# Side-chain substitutions in a minibinder against a Coprococcus XRE family regulator

The starting design is a 94-residue minibinder that lays three helices against its target, an XRE family transcriptional regulator from Coprococcus.

Target sequence: MNSVIIGQRIKDARKSMNLTQKELGYLIYADGKYISRLENGGSLPSLKRLVLLSRVLNRTCDYFIWDIDVMEEDVTPREEIVIRDEQERKLLQLWREIC

Starting binder sequence: SSEEEELAEVMEELKEFLELAYDWAKRLREKDPELARRHARGALRFLLFWLKQNGYYHLYPPLIELLREMKARVDASSSSSRRSRRRARRRSHQ

In silico complex, binder last:
Amino acid sequence: MNSVIIGQRIKDARKSMNLTQKELGYLIYADGKYISRLENGGSLPSLKRLVLLSRVLNRTCDYFIWDIDVMEEDVTPREEIVIRDEQERKLLQLWREIC
Amino acid sequence: SSEEEELAEVMEELKEFLELAYDWAKRLREKDPELARRHARGALRFLLFWLKQNGYYHLYPPLIELLREMKARVDASSSSSRRSRRRARRRSHQ
Repeated sequence: MNSVIIGQRIKDARKSMNLTQKELGYLIYADGKYISRLENGGSLPSLKRLVLLSRVLNRTCDYFIWDIDVMEEDVTPREEIVIRDEQERKLLQLWREIC
Repeated sequence: SSEEEELAEVMEELKEFLELAYDWAKRLREKDPELARRHARGALRFLLFWLKQNGYYHLYPPLIELLREMKARVDASSSSSRRSRRRARRRSHQ
């Protein structure tokens, strides 16, 4: 299960830095119960919390998911989303440049 | 409707994530461009995974297009990696 794999990687990185679950929770503005749930695969980190974990654990976001099979191009959108916000369009263009 | 409100909340979370991860990747790029690209690609791959796990994968076609562009770049570069893996497998059978 992919959430279990991600949780194990969080746990490994935390232990390599000699942090308790409580200490890591504090550093990402959460608590030890939240960290325990993530590490046991009970939930995925929120998008914001993933960035914080990456920074605190000094690991790229790729570290958590590098070998996870993300289904490519086989998903048919149920509903088309139209980008109407100029800020969103500019943000996606910036991502194209850095990638 | 509550569906429209949920969609708006998801879009705001996507926007915040993309801004935060981009800012981190940009800072990394000044020191290590390869690490910055890996971080950026990993962040987008996680976002795709997150959208799929929460049932929102169909909500953001421009993101999917960006991921296809990144995959094409990786596939173009992986021909040399494929040669290296082929050599390693041949040795393991000896």

Helix 1 rests Phe17 against target Leu47, Leu50 and Val51, and gathers Leu18, Ala21 and Tyr22 around target Trp95. Helix 2 sets Phe46 and Phe49 on a largely hydrophobic surface, while its Arg45 hydrogen bonds to the target backbone. Helix 3 adds scattered contacts, including Tyr57 against target Val75.

All structures and binding outcomes here are predictions, with no experiment behind them. Each candidate is made from, and compared with, the best design so far, called the reference.

## Lys52 to Arg

Changing binder Lys52 to Arg leaves predicted binding about the same. The lysine, on helix 2, only grazes target Val70 and Met71. Arginine keeps the charge and lies more closely against Met71, but that is not enough to displace the reference.

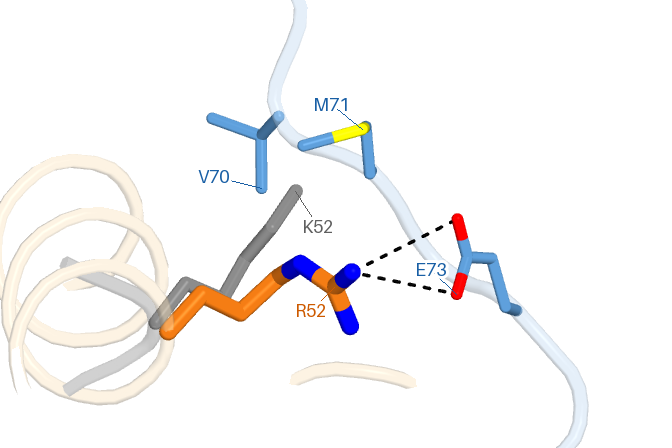
Binder Lys52 to Arg, with the old side chain in gray, the new one in orange, and target Val70, Met71 and Glu73 in blue. In every panel, a dashed line is a polar contact in that particular model; the discussion ignores those that don't recur across predictions.

## Glu13 to Phe

Glu13 to Phe, on binder helix 1, is predicted to weaken binding and is dropped. Glutamate rests against target Leu47, whereas the ring hardly reaches it, and binder Phe49 loses contact with target Ile6. Extra hydrophobicity seems of little use when the side chain does not settle on the surface.

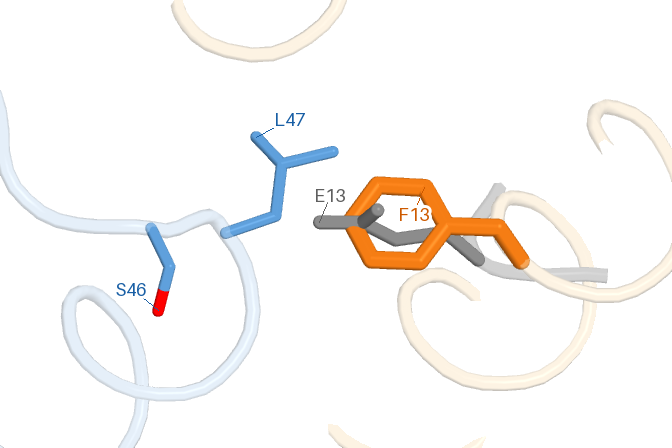
Binder Glu13 to Phe beside target Ser46 and Leu47.

## Phe46 to Tyr

The calculation favors Phe46 to Tyr on binder helix 2, and this candidate becomes the reference. The ring stays against target Leu47 and Leu50, gives up target Ile65 to binder Phe49, and gains a hydrogen bond to the backbone of target Pro45. The likely benefit is a polar anchor from the hydroxyl with most of the aromatic packing preserved.

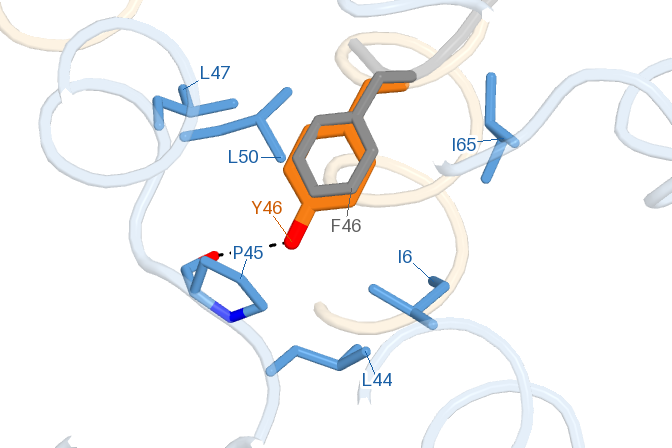
Binder Phe46 to Tyr among target Pro45, Leu47, Leu50 and Ile65.

## Pro61 to Ala

On binder helix 3, Pro61 to Ala makes no appreciable difference to the calculation, so proline stays. Proline contacts target Pro77 and Ile81, while alanine only brushes Ile81. That packing apparently contributes little.

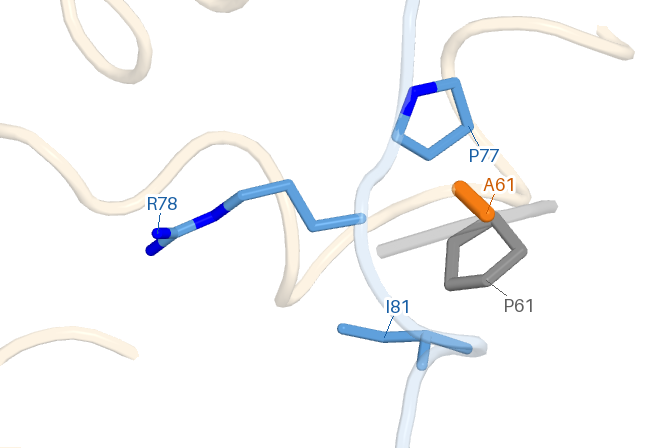
Binder Pro61 to Ala near target Pro77, Arg78 and Ile81.

## Tyr57 to Val

Predicted stability holds steady with binder Tyr57 to Val, and the reference stands. Either side chain meets target Val75, so the smaller one seems sufficient. New helix 3 contacts, from Ile64 to target Val75 and Leu66 to target Trp95, bring no net gain.

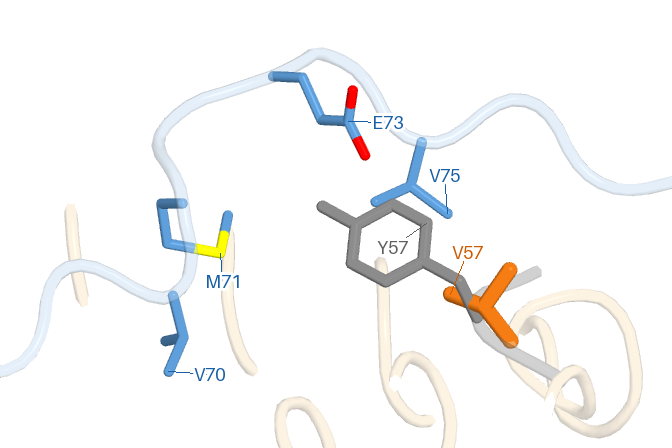
Binder Tyr57 to Val with target Val70, Met71, Glu73 and Val75.

## Phe17 to Gly

Phe17 to Gly, on binder helix 1, is predicted to stabilize the complex and is carried forward with Tyr46. The ring lies against target Leu47 and Val51, which glycine scarcely touches. Elsewhere, binder Leu18 reaches target Leu47, Tyr46 settles against target Pro45, and Lys52 hydrogen bonds to the backbone of target Val70. In exchange, binder Phe49 loses target Ile65 and Trp50 loses target Leu47.

Glycine usually costs both packing and helix stability. A plausible reading is that removing the bulky ring lets the rest of the binder seat better.

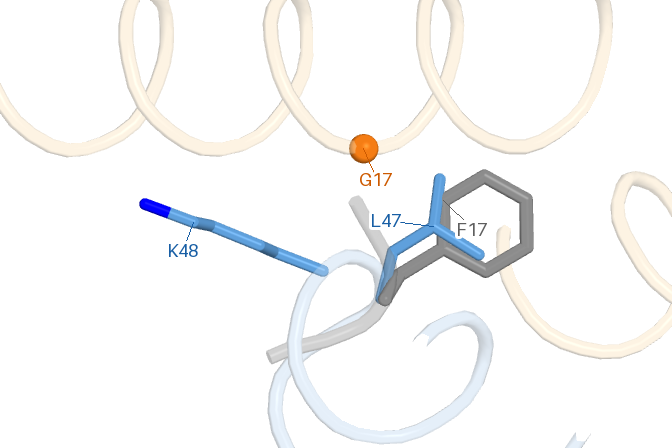
Binder Phe17 to Gly near target Leu47 and Lys48, with the old binder laid onto the new pose.

## Tyr60 to Phe

The calculation is indifferent to binder Tyr60 to Phe, which is not kept. In the current reference this helix 3 tyrosine lies along target Arg84, Gln87, Glu88 and Leu91 and hydrogen bonds to Glu88. Phenylalanine retains the packing without the bond, suggesting that this hydroxyl is dispensable.

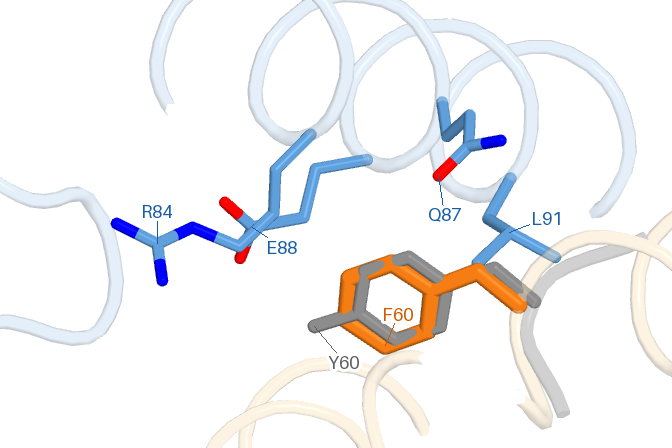
Binder Tyr60 to Phe against target Arg84, Gln87, Glu88 and Leu91.

## Leu14 to Phe

Binder Leu14 to Phe is disfavored by the calculation and set aside. Leucine, on helix 1, just skims target Leu47, and phenylalanine makes fuller contact with target Ser46 and Leu47. However, binder Leu48 loses target Leu92, Tyr60 loses target Arg84, and Lys52 loses its bond to target Val70. Bulk here may prop the binder away from more useful contacts.

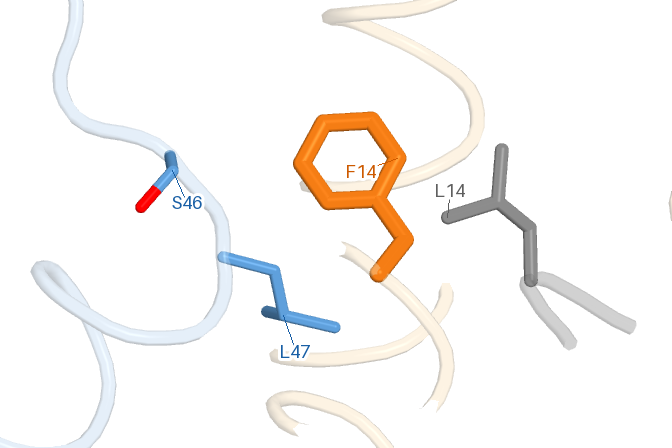
Binder Leu14 to Phe by target Ser46 and Leu47, with the old binder superposed on the new pose.

## Leu48 to Gln

Leu48 to Gln, on binder helix 2, is predicted to destabilize the complex, so leucine remains. Leucine sits against target Glu88 and Leu92, whereas glutamine meets target Met71 and hydrogen bonds to the backbone of target Val70. The pose shifts: binder Lys15 gains a salt bridge to target Asp85, but Ala40 loses target Trp95 and Cys99, and binder Leu44 loses target Leu92. The new polar contacts apparently cannot replace the nonpolar seating of helix 2.

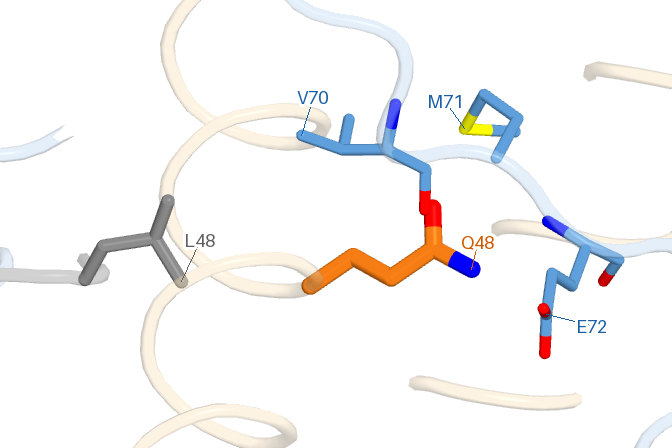
Binder Leu48 to Gln near target Val70, Met71 and Glu72, with the old binder laid onto the new pose.

## Trp24 to Asp

Substituting binder Trp24 to Asp is predicted to strengthen binding, and it joins Gly17 and Tyr46 in the reference. Tryptophan, on helix 1, simply leans on target Arg55. Aspartate keeps that contact and adds a salt bridge, so charge complementarity is the likely gain. Binder Leu20 also picks up packing and a backbone hydrogen bond with that arginine, although Tyr46 loses contact with target Ile65.

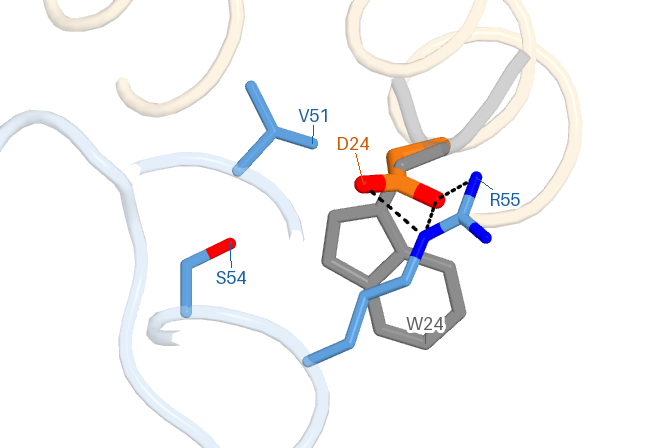
Binder Trp24 to Asp with target Val51, Ser54 and Arg55.

## Leu20 to Gln

Predicted binding weakens with binder Leu20 to Gln, and the candidate is discarded. Leucine, on helix 1, covers target Val51, Leu52 and Arg55, while glutamine makes only glancing contacts. The pose shifts, and new salt bridges from binder Lys15 to target Asp85 and Glu88 come with lost contacts at binder Ala40 and Leu44. This patch appears to need a nonpolar partner.

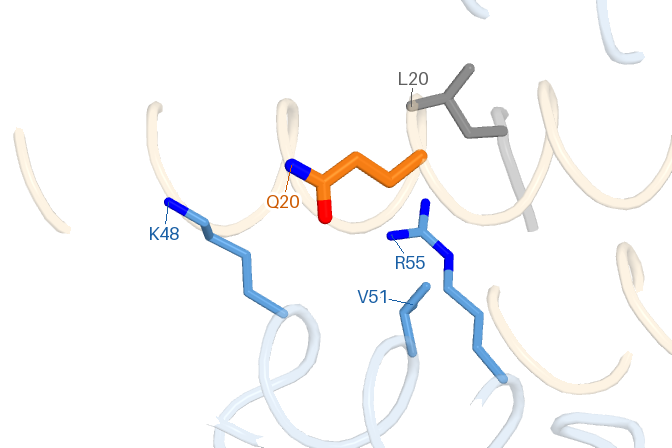
Binder Leu20 to Gln near target Lys48, Val51 and Arg55, with the old binder overlaid on the new pose.

## Arg41 to Lys

Binder Arg41 to Lys is neutral in the calculation, leaving the reference as it is. Both residues have only marginal contact with target Trp95 from helix 2, so there is probably little to gain or lose.

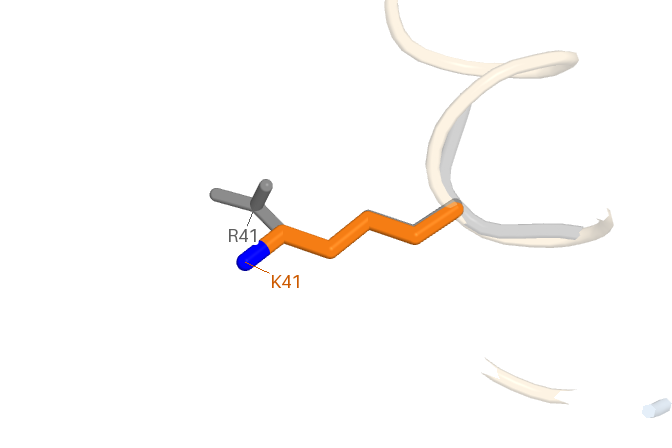
Binder Arg41 to Lys, with no target residue close enough to be drawn.

## Tyr60 to Leu

With binder Tyr60 to Leu, the complex is predicted to be about as stable as before, and tyrosine is retained. Leucine keeps target Gln87 but lets go of target Arg84 and Glu88, and binder Lys52 loses its bonds to target Val70 and Glu88. New contacts may compensate, as binder Tyr57 hydrogen bonds to target Glu88 and Ala25 meets target Cys99.

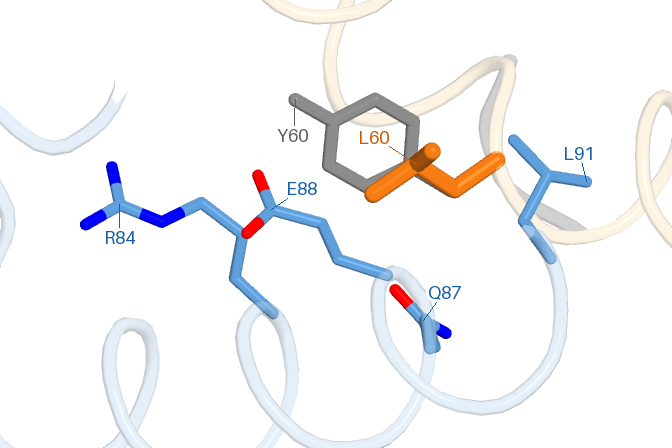
Binder Tyr60 to Leu beside target Arg84, Gln87, Glu88 and Leu91.

## Phe49 to Val

The calculation disfavors Phe49 to Val on binder helix 2, so it is not adopted. The ring spans target Asn2, Ile6, Leu44, Ile65, Ile68 and Val70, of which valine reaches only Asn2. Neighboring binder residues pick up target Ile65 and Leu44, but valine seems too small for this hydrophobic pocket.

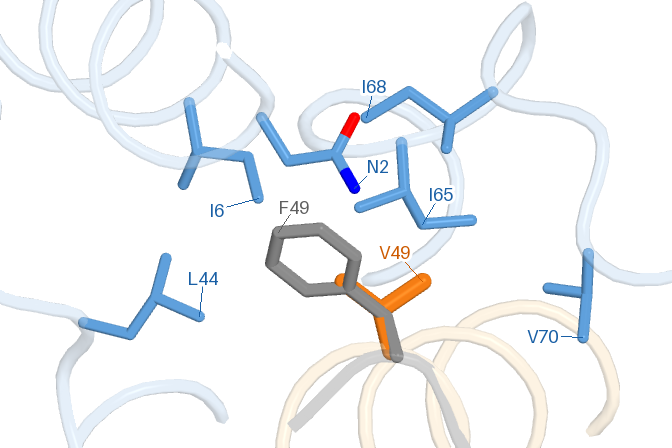
Binder Phe49 to Val among target Asn2, Ile6, Leu44, Ile65, Ile68 and Val70.

## Arg45 to Gln

Arg45 to Gln, also on binder helix 2, is predicted to destabilize the complex and is left behind. Arginine hydrogen bonds to the backbone of target Ile65 and Ile68 and lies against target Val70. Glutamine touches Ile65 but keeps only the Ile68 bond. The pose shifts, costing binder Ala40 and Leu44 contacts while adding others. A shorter, neutral side chain probably holds this stretch of target backbone less well.

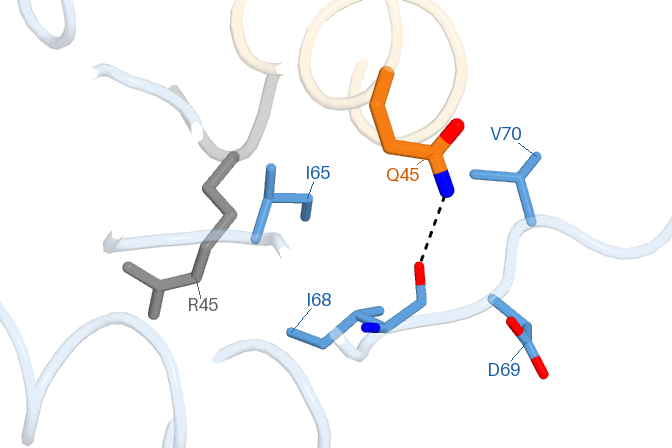
Binder Arg45 to Gln near target Ile65, Ile68 and Val70, with the old binder laid onto the new pose.

## Arg45 to Lys

Binder Arg45 to Lys leaves predicted binding essentially unchanged, and the reference keeps arginine. Lysine preserves the backbone bonds to target Ile65 and Ile68 and the contact with target Val70, and also bonds to the backbone of target Trp66. Taken with glutamine, this suggests that a long, positively charged donor is what matters.

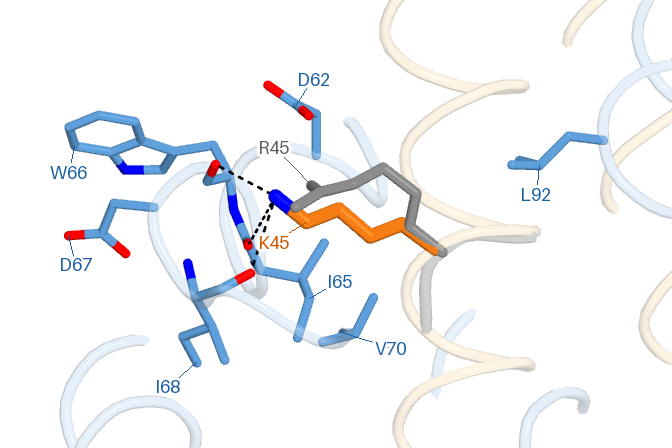
Binder Arg45 to Lys with target Ile65, Trp66, Ile68 and Val70.

## Glu16 to Gln

The calculation neither favors nor disfavors Glu16 to Gln on binder helix 1, so glutamate stays. Its salt bridge with target Lys48 becomes a hydrogen bond with some packing. A neutral polar partner seems adequate for this lysine.

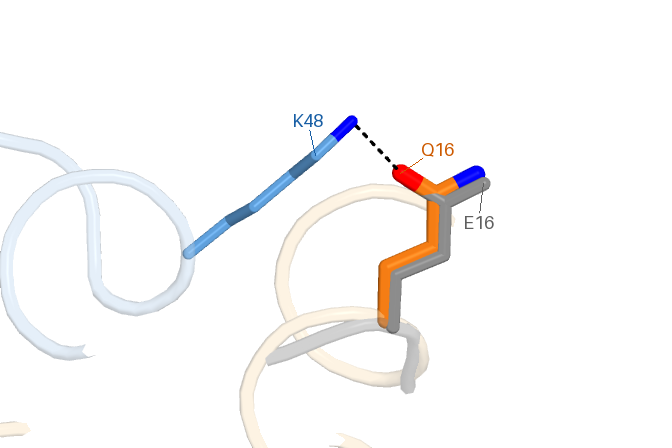
Binder Glu16 to Gln beside target Lys48.

## Arg29 to Leu

Arg29 to Leu, on binder helix 1, is predicted to weaken binding and is not carried forward. Arginine hydrogen bonds to the backbone of Cys99, the target's last residue, whereas leucine finds no consistent contact. Binder Ala40 gains packing with target Trp95, but Met70 loses it, and Leu48 loses target Leu92. Removing the polar tether plausibly loosens this side of the interface.

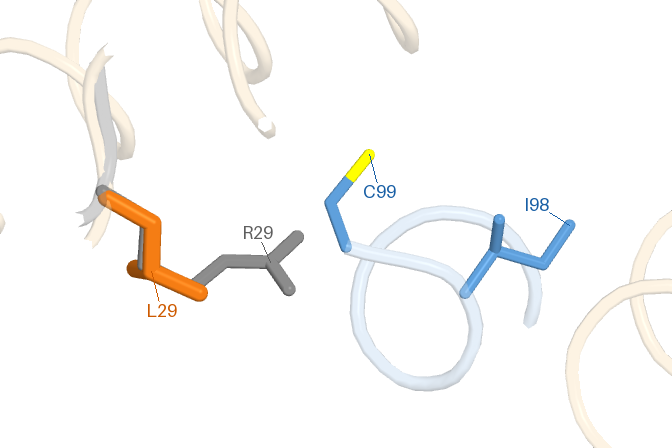
Binder Arg29 to Leu near target Ile98 and Cys99.

## The resulting design and what the target wants

The best design combines Phe46 to Tyr, Phe17 to Gly and Trp24 to Asp. The calculation favors it over the start by a large margin, and its interface is predicted with confidence.

Final binder sequence: SSEEEELAEVMEELKEGLELAYDDAKRLREKDPELARRHARGALRYLLFWLKQNGYYHLYPPLIELLREMKARVDASSSSSRRSRRRARRRSHQ

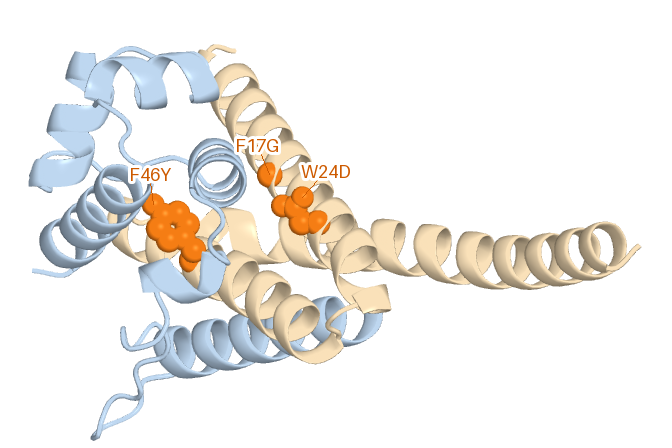
The whole final complex, with the target in pale blue, the binder in pale orange and the side chains that differ from the start as orange spheres.

The predictions favor an interface built around binder helix 2. It needs a large hydrophobic side chain such as Phe at 49, a tyrosine at 46 to reach the backbone of target Pro45, a nonpolar Leu48, and Arg or Lys at 45 for the backbone around target Ile65 and Ile68.

On helix 1, they favor Leu20 over target Val51 and Leu52, an acidic residue at 24 facing target Arg55, Arg29 at the target's terminus, and glycine over phenylalanine at 17. Binder positions 16, 41, 52, 57, 60 and 61 tolerate the substitutions tried.

The predictions argue against phenylalanine at binder positions 13 and 14, glutamine in place of the leucines at 20 and 48, shrinking Phe49, and removing the long cationic side chains at 29 and 45. They also favor judging a substitution across the whole interface, since a closer local contact can come with losses elsewhere.